Side-chain changes in a minibinder against a YkoF family protein

The target was a YkoF family thiamine/hydroxymethylpyrimidine-binding protein from Salinicoccus.

Target sequence: MGNAYGSRQPVGCQFNLSVMSDDFVDVILSALEKTETAEVMMETDDVSSWVHGPISDVFAVVELIYLNAAQTGRHVAMSGTFSAGCPGAQEEDDSKTPAGSTAPRRDVAQQARCKFALYPLGTGDYMEIIQSRINTAADEGVKVSAGHGATRLDGDVRDIFNALESAFLKVQEAAGHTAMTFTLSSNSPSNR

Starting minibinder, 64 residues: MDFLKEIKVSIGERDGHEFLEVLILSKKGHSVFFAIRKDNPRFPEKLARYARRALEFLERESRR

Co-folded model of the target and the binder:
């Protein structure tokens, strides 16, 4: 076995961003312009956006897109799925690529409500790994609660994305293949 | 290449690293963006692969 999975394994995220305002197209375009420094590929059609690249870059890009939209103060929602590609990405040269320049993380406070679910492919008991990542998020101030088939996180977007990335990475390292669905909401009038 | 509206190419910089950045827009409003760090040891291979994938995607979507 030449290379272990997970060190810089590519990940994809298919997502939709909804901005409750007439200028949502401008918001998405602005977010794309601000992600110019990440080694990712993003495809956008009339249904969704798909972003692909190293795991840390993909999580950072999706976080930045969400933060840029939410920081307008408008009610925004995002839903999507992070997924790992197939094993055998030797042509991606992960072992020789310099440590990826992670897309900039904006250091700005923004509250969000999130639900996520992990679907590891393989055998084993991954619930302890998931719970450990959730406990770390709680220690960092994220409010955690349970739901049917999903875990609810309430807190700062930066902490939520750290928890999502950590959980996905740890499960991916153990399972090799995984998908994680998520939804985010910020600035909802109903949360007053 | 009748589906193409615009290809924008630029060099971006962050944290002392340069990136080739490419944005390809179709007449139907679909898009592909990709960036490759200039010191990536697989830069020529990734550029060729990403450019081909981007054009194939946009051509396919232009026929819908």
């Amino acid at each position: 076995m030449g290379n272990a999975y997970g060190s810089r394994q590519p990940v994809g995220c298919q997502f939709n961003l909804s901005v409750m305002s007439d200028d949502f197209v401008d918001v998405i375009l602005s977010a794309l312009e601000k992600t110019e420094t990440a080694e990712v590929m993003m495809e956008t059609d009339d249904v969704s956006s798909w972003v692909h690249g190293p795991i840390s870059d993909v999580f950072a890009v999706v976080e930045l897109i969400y933060l840029n939209a939410a920081q307008t103060g408008r009610h925004v929602a995002m839903s999507g799925t992070f997924s790992a590609g197939c094993p055998g990405a030797q042509e991606e040269d992960d072992s020789k690529t310099p440590a990826g320049s992670t897309a900039p993380r904006r250091d700005v406070a923004q509250q969000a409500r999130c639900k996520f679910a992990l679907y590891p492919l393989g055998t084993g008991d991954y619930m302890e790994i998931i719970q450990s990542r959730i406990n770390t998020a709680a220690d960092e101030g994220v409010k955690v609660s349970a739901g049917h088939g999903a875990t609810r996180l309430d807190g700062d977007v930066r902490d939520i994305f750290n928890a999502l990335e950590s959980a996905f990475l740890k499960v991916q390292e153990a399972a090799g293949h995984t998908a994680m669905t998520f939804t985010l909401s910020s600035n909802s009038p109903s949360n007053r | 290449m009748d589906f193409l509206k615009e290809i924008k190419v630029s060099i971006g910089e962050r944290d002392g690293h340069e990136f080739l950045e490419v944005l390809i827009l179709s007449k139907k409003g679909h898009s592909v963006f990709f960036a490759i760090r200039k010191d990536n040891p697989r830069f020529p291979e990734k550029l060729a692969r990403y450019a081909r994938r981007a054009l194939e995607f946009l051509e396919r979507e232009s026929r819908r």

All structures and effects on binding described here were predicted by computer, not measured in a laboratory.

The first variant made the change A35->L in the binder's third strand, where the alanine backbone hydrogen-bonded to that of target V40. Predicted affinity was far lower, and the starting design remained the parent. The binder could no longer be placed reliably, so there were no contacts to interpret, though the larger side chain may have been hard to accommodate in this parent.

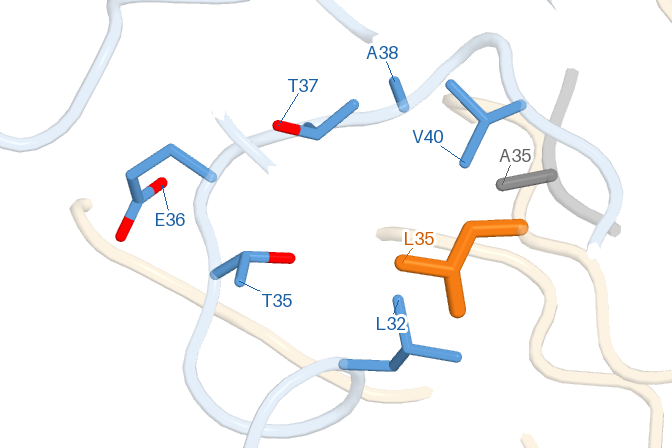
Binder A35->L near target E36, T37, A38 and V40, with the old side chain gray, the new one orange and target residues blue. Dashes in these pictures mark polar contacts in a single prediction; a bond that most other predictions lack is treated as absent in the text.

Binder D39, a loop residue that only grazed target P98, was changed next, D39->V. This was predicted to be harmless but no help, and it was not kept. Valine made no lasting contact with the target, while a salt bridge to target E39 passed from binder K46 to R37, perhaps an even trade.

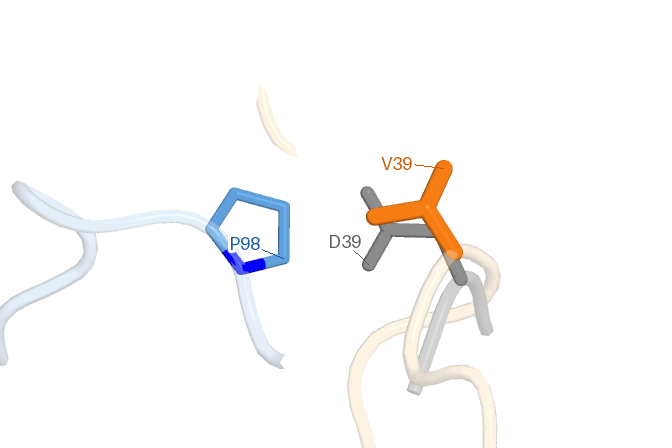
Binder D39->V beside target P98.

The change F34->I replaced a third-strand ring that rested against target M41. The modelled interface deteriorated severely, so the parent stood. No dependable binding arrangement emerged, which left the cause unclear.

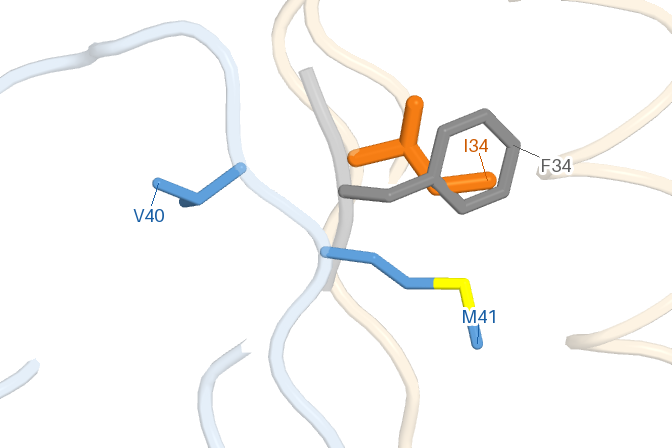
Binder F34->I with target V40 and M41.

In the second strand, E21->K reversed the charge of a glutamate that lay against target E36. Predicted affinity was higher, and this variant became the parent. The lysine hydrogen-bonded to the backbone of target E33. Binder L23 gained packing against target L29, and binder F33 against target L32 and V40, although binder R14 let go of target T102 and P104. Replacing a repelled acid with a long, positive hydrogen-bond donor probably suited this acidic stretch.

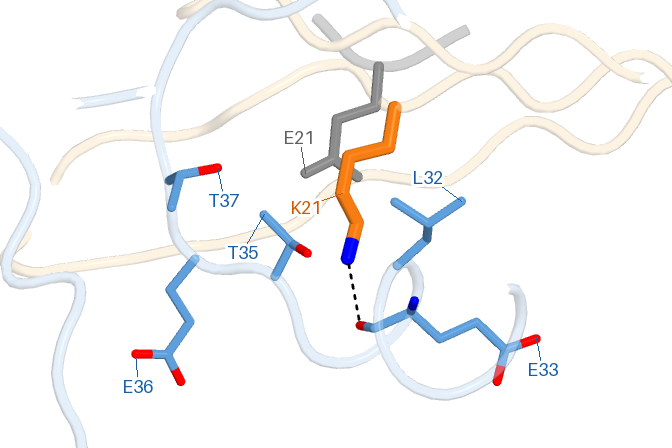
Binder E21->K near target L32, E33 and E36.

On the binder's helix, F57->N put a small amide in place of a ring that lay across target E43 and T44. The change was expected to hurt and was dropped. Asparagine hydrogen-bonded to E43 and still touched it, but lost T44, suggesting that a polar bond did not repay the loss of the ring's broad surface.

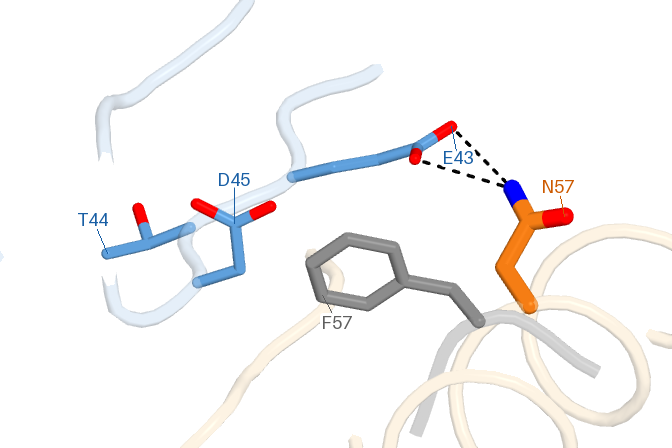
Binder F57->N with target E43, T44 and D45.

The next variant carried R14->N in the first strand, where arginine formed a salt bridge with target E36. Predicted affinity hardly moved, and the parent was retained. Asparagine bonded to the backbone of target T102 and touched P104, while binder K8 gained a salt bridge to target E33. These gains may have offset the lost pairing.

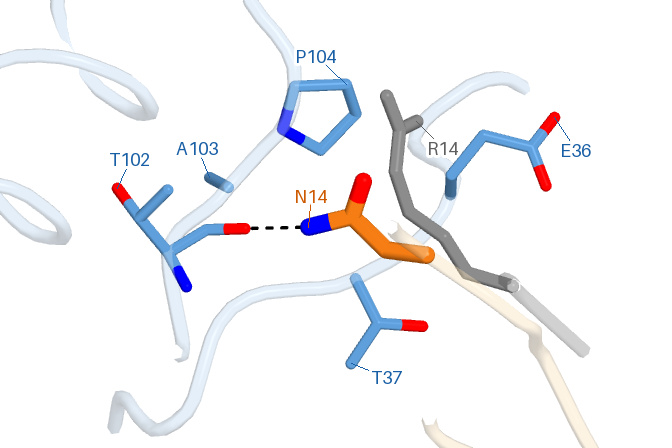
Binder R14->N near target E36, T102 and P104.

With F33->Y, a hydroxyl was added to a third-strand residue that contacted target L32 and V40 and paired its backbone with target M42. The modelled interface was essentially unchanged, and phenylalanine stayed. Tyrosine kept the same contacts, so the hydroxyl apparently added little.

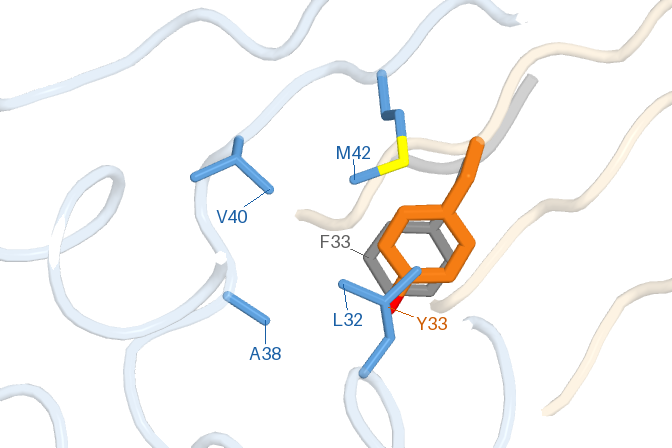
Binder F33->Y among target L32, V40 and M42.

Binder G12, in the first strand, had no consistent contact with the target before the change G12->F. This was predicted to be helpful and was carried forward. The new ring lay against target E36. Binder K8 gained a salt bridge to target E33, and binder R14 and K21 gained hydrogen bonds to the target backbone, while some packing by binder F19, L23 and F33 disappeared. The ring probably supplied surface that glycine lacked, and phenylalanine also generally favors a strand more than glycine does.

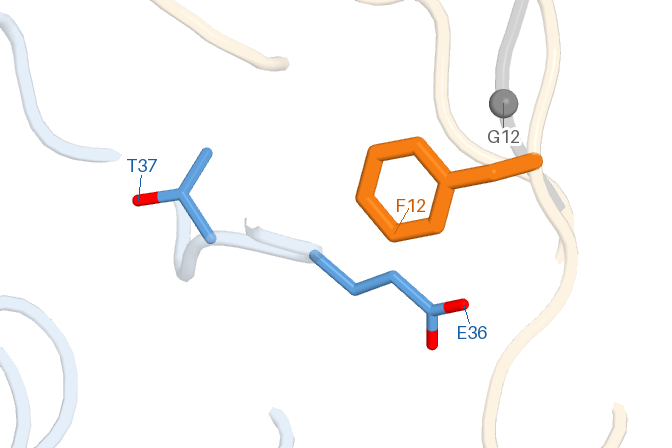
Binder G12->F beside target E36 and T37.

The change F57->R placed a positive charge on the helix, where the ring now covered target E43, T44 and D45. Predicted affinity was much lower, and the variant was set aside. Arginine formed a salt bridge with E43 but did not reproduce the packing, and binder R14 lost its bond to the backbone of target S101. Even among acidic residues, a flat ring seemed to matter more than an opposite charge.

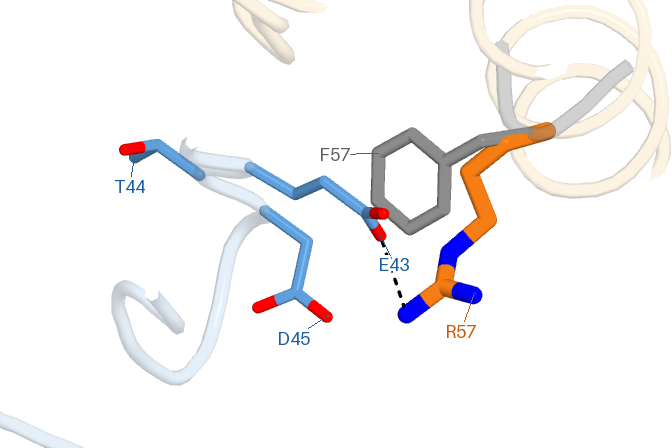
Binder F57->R with target E43, T44 and D45.

Back in the first strand, E13->F replaced a glutamate that only brushed target E36. It was expected neither to help nor to hurt, and was not adopted. Phenylalanine made equally little contact, probably because neighboring side chains in a strand point to opposite faces, and binder F12 occupied the face toward the target.

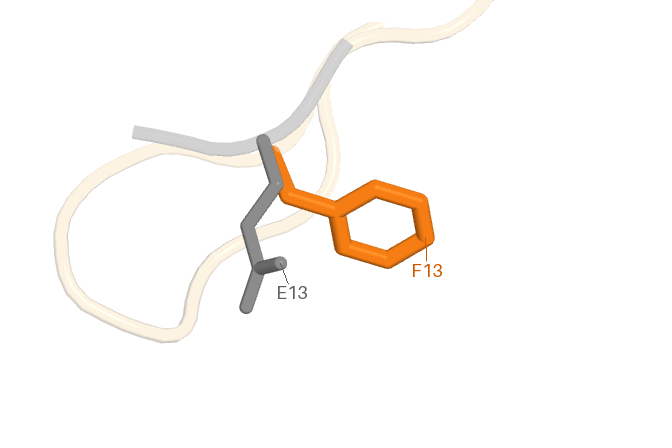
Binder E13->F, with no target residue near enough to be drawn.

A35->L was then tried on the parent carrying K21 and F12, in which the alanine only skimmed target T37 through V40. The modelled interface improved, making this variant the new parent. Leucine nestled against target E36, T37, A38 and V40 and formed a backbone hydrogen bond with V40. Binder K21 traded bonds to the backbone of target L32 and T35 for a salt bridge with E36. The same change had been very harmful in the starting design's prediction, so the intervening changes may have shifted the binder enough to make room for it.

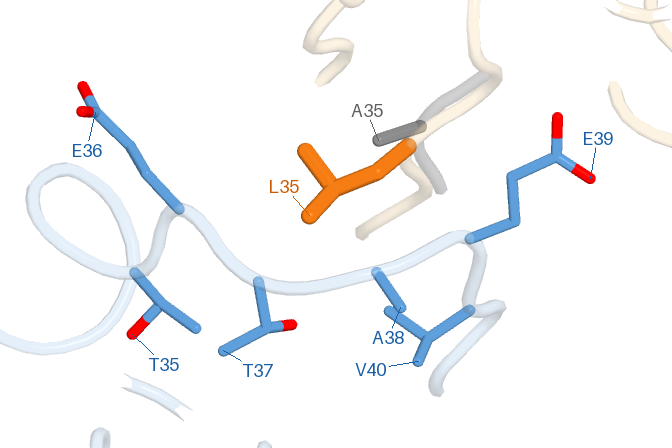
Binder A35->L alongside target T35 through V40.

The change S31->N altered a third-strand residue whose backbone paired with target T44. Predicted affinity stayed about level, and serine was kept. Asparagine preserved the pairing and added a hydrogen bond to T44, which perhaps did little more than replace bonds to water.

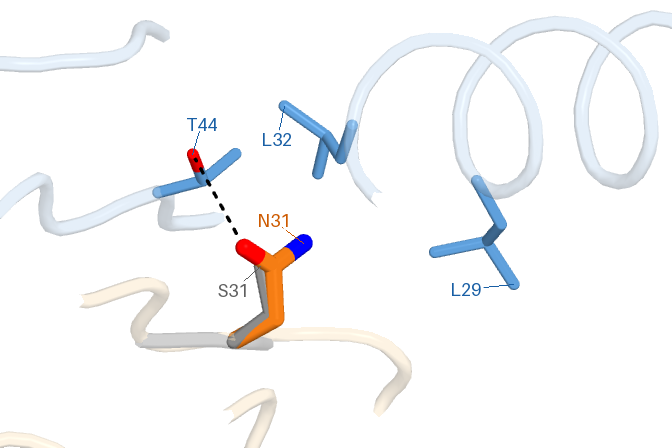
Binder S31->N near target L29, L32 and T44.

Next, F34->V shortened the binder side chain resting on target M41. The change was predicted to be harmless, though without benefit, and the parent stood. Valine still touched M41, and binder F33 gained contact with target L32 and V40. The ring therefore seemed dispensable here. Isoleucine's earlier result may have reflected its different parent, but the contacts did not settle this.

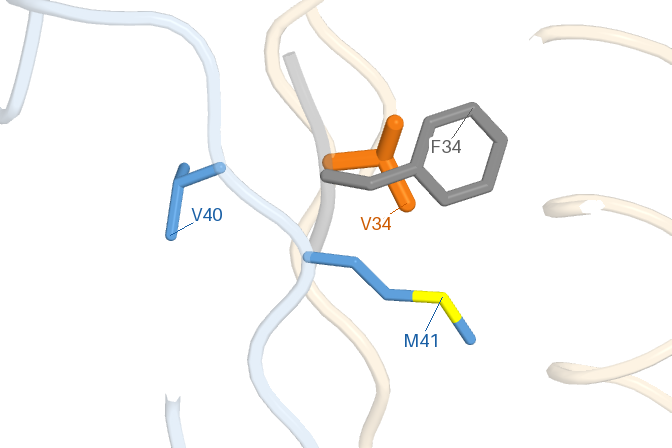
Binder F34->V with target V40 and M41.

K21->V removed the binder lysine that bonded to the backbone of target E33 and paired with target E36. This was expected to hurt badly, and lysine stayed. The model found no reliable placement for the binder. Valine, like lysine, avoids the original charge repulsion, so the lysine's reach and polar bonds probably mattered in their own right.

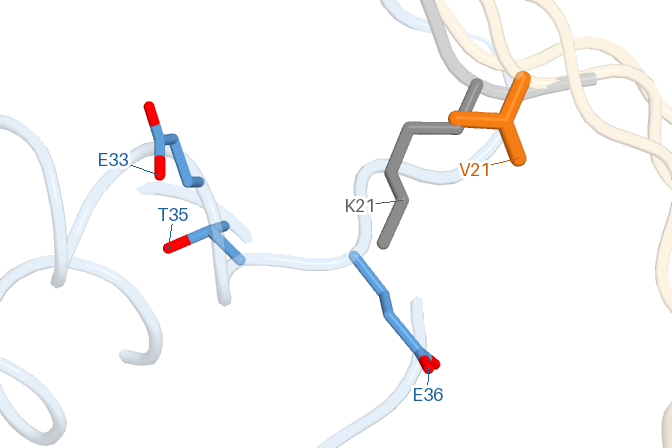
Binder K21->V near target E33, T35 and E36.

On the helix, Y50->F took the hydroxyl from a ring lying against target M41. Predicted affinity was lower, so tyrosine was retained. Phenylalanine still met M41, but contacts shifted elsewhere, with binder R14 losing its bonds to the backbone of target E36 and A103 while gaining a salt bridge to E36. The local contacts did not explain the hydroxyl's value.

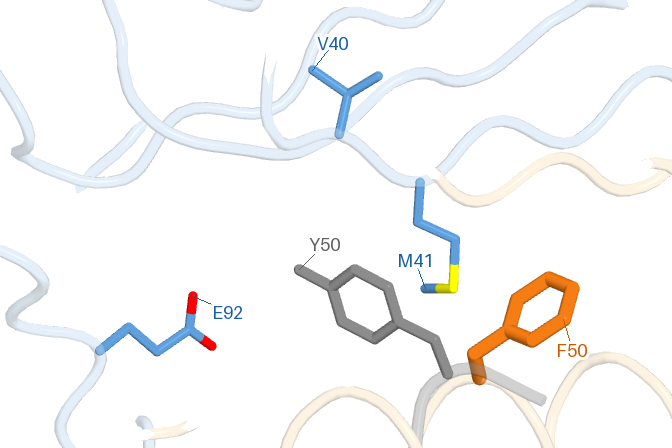
Binder Y50->F near target V40, M41 and E92.

F57->N was also made in the current parent, where the ring spanned target E43, T44 and D45. The modelled interface deteriorated sharply, and the change was discarded. Asparagine bonded to the backbone of T44 but lost the ring's packing, and binder H30 came away from target D45 and D46. The ring probably helped seat this end of the interface.

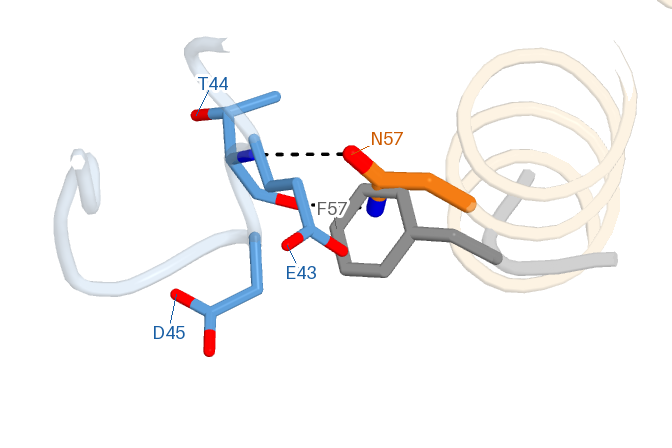
Binder F57->N beside target E43, T44 and D45.

The best design combined E21->K, G12->F and A35->L. Its predicted affinity was far higher than that of the starting design, and its interface was modelled with confidence.

Final sequence: MDFLKEIKVSIFERDGHEFLKVLILSKKGHSVFFLIRKDNPRFPEKLARYARRALEFLERESRR

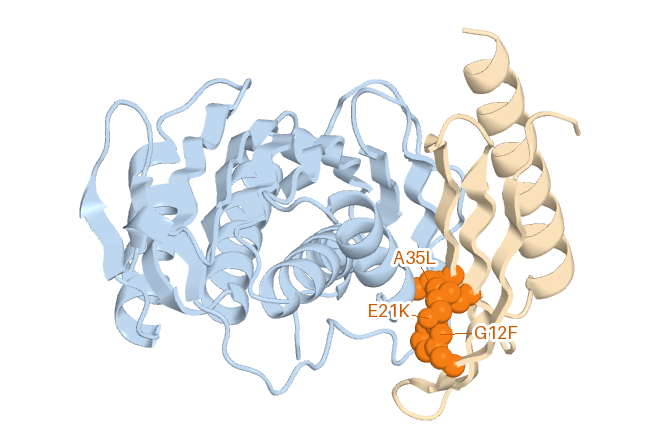
The final complex, with the target pale blue, the binder pale orange and side chains that differ from the start as orange spheres.

Overall, the predictions favored a binder whose third strand paired, through the backbone at positions 31, 33 and 35, with target T44, M42 and V40. Around target E33 and E36, they favored a long positive side chain at binder position 21 and an aromatic ring at 12. Leucine at binder position 35 was favored with those in place, but not in the starting design. On the binder's helix, they preferred tyrosine at 50 against target M41 and phenylalanine at 57 across target E43 to D45. Binder R37, N40 and K46 also held target E39, although they were never varied.

The predictions argued against an acid or valine at binder position 21, losing the hydroxyl at 50, and trading the ring at 57 for a polar or charged group, even one that made a new bond. Position 34 called for caution, since it accepted valine in a later parent but not isoleucine at the start. The changes tried at binder positions 13, 14, 31, 33 and 39 offered no predicted gain.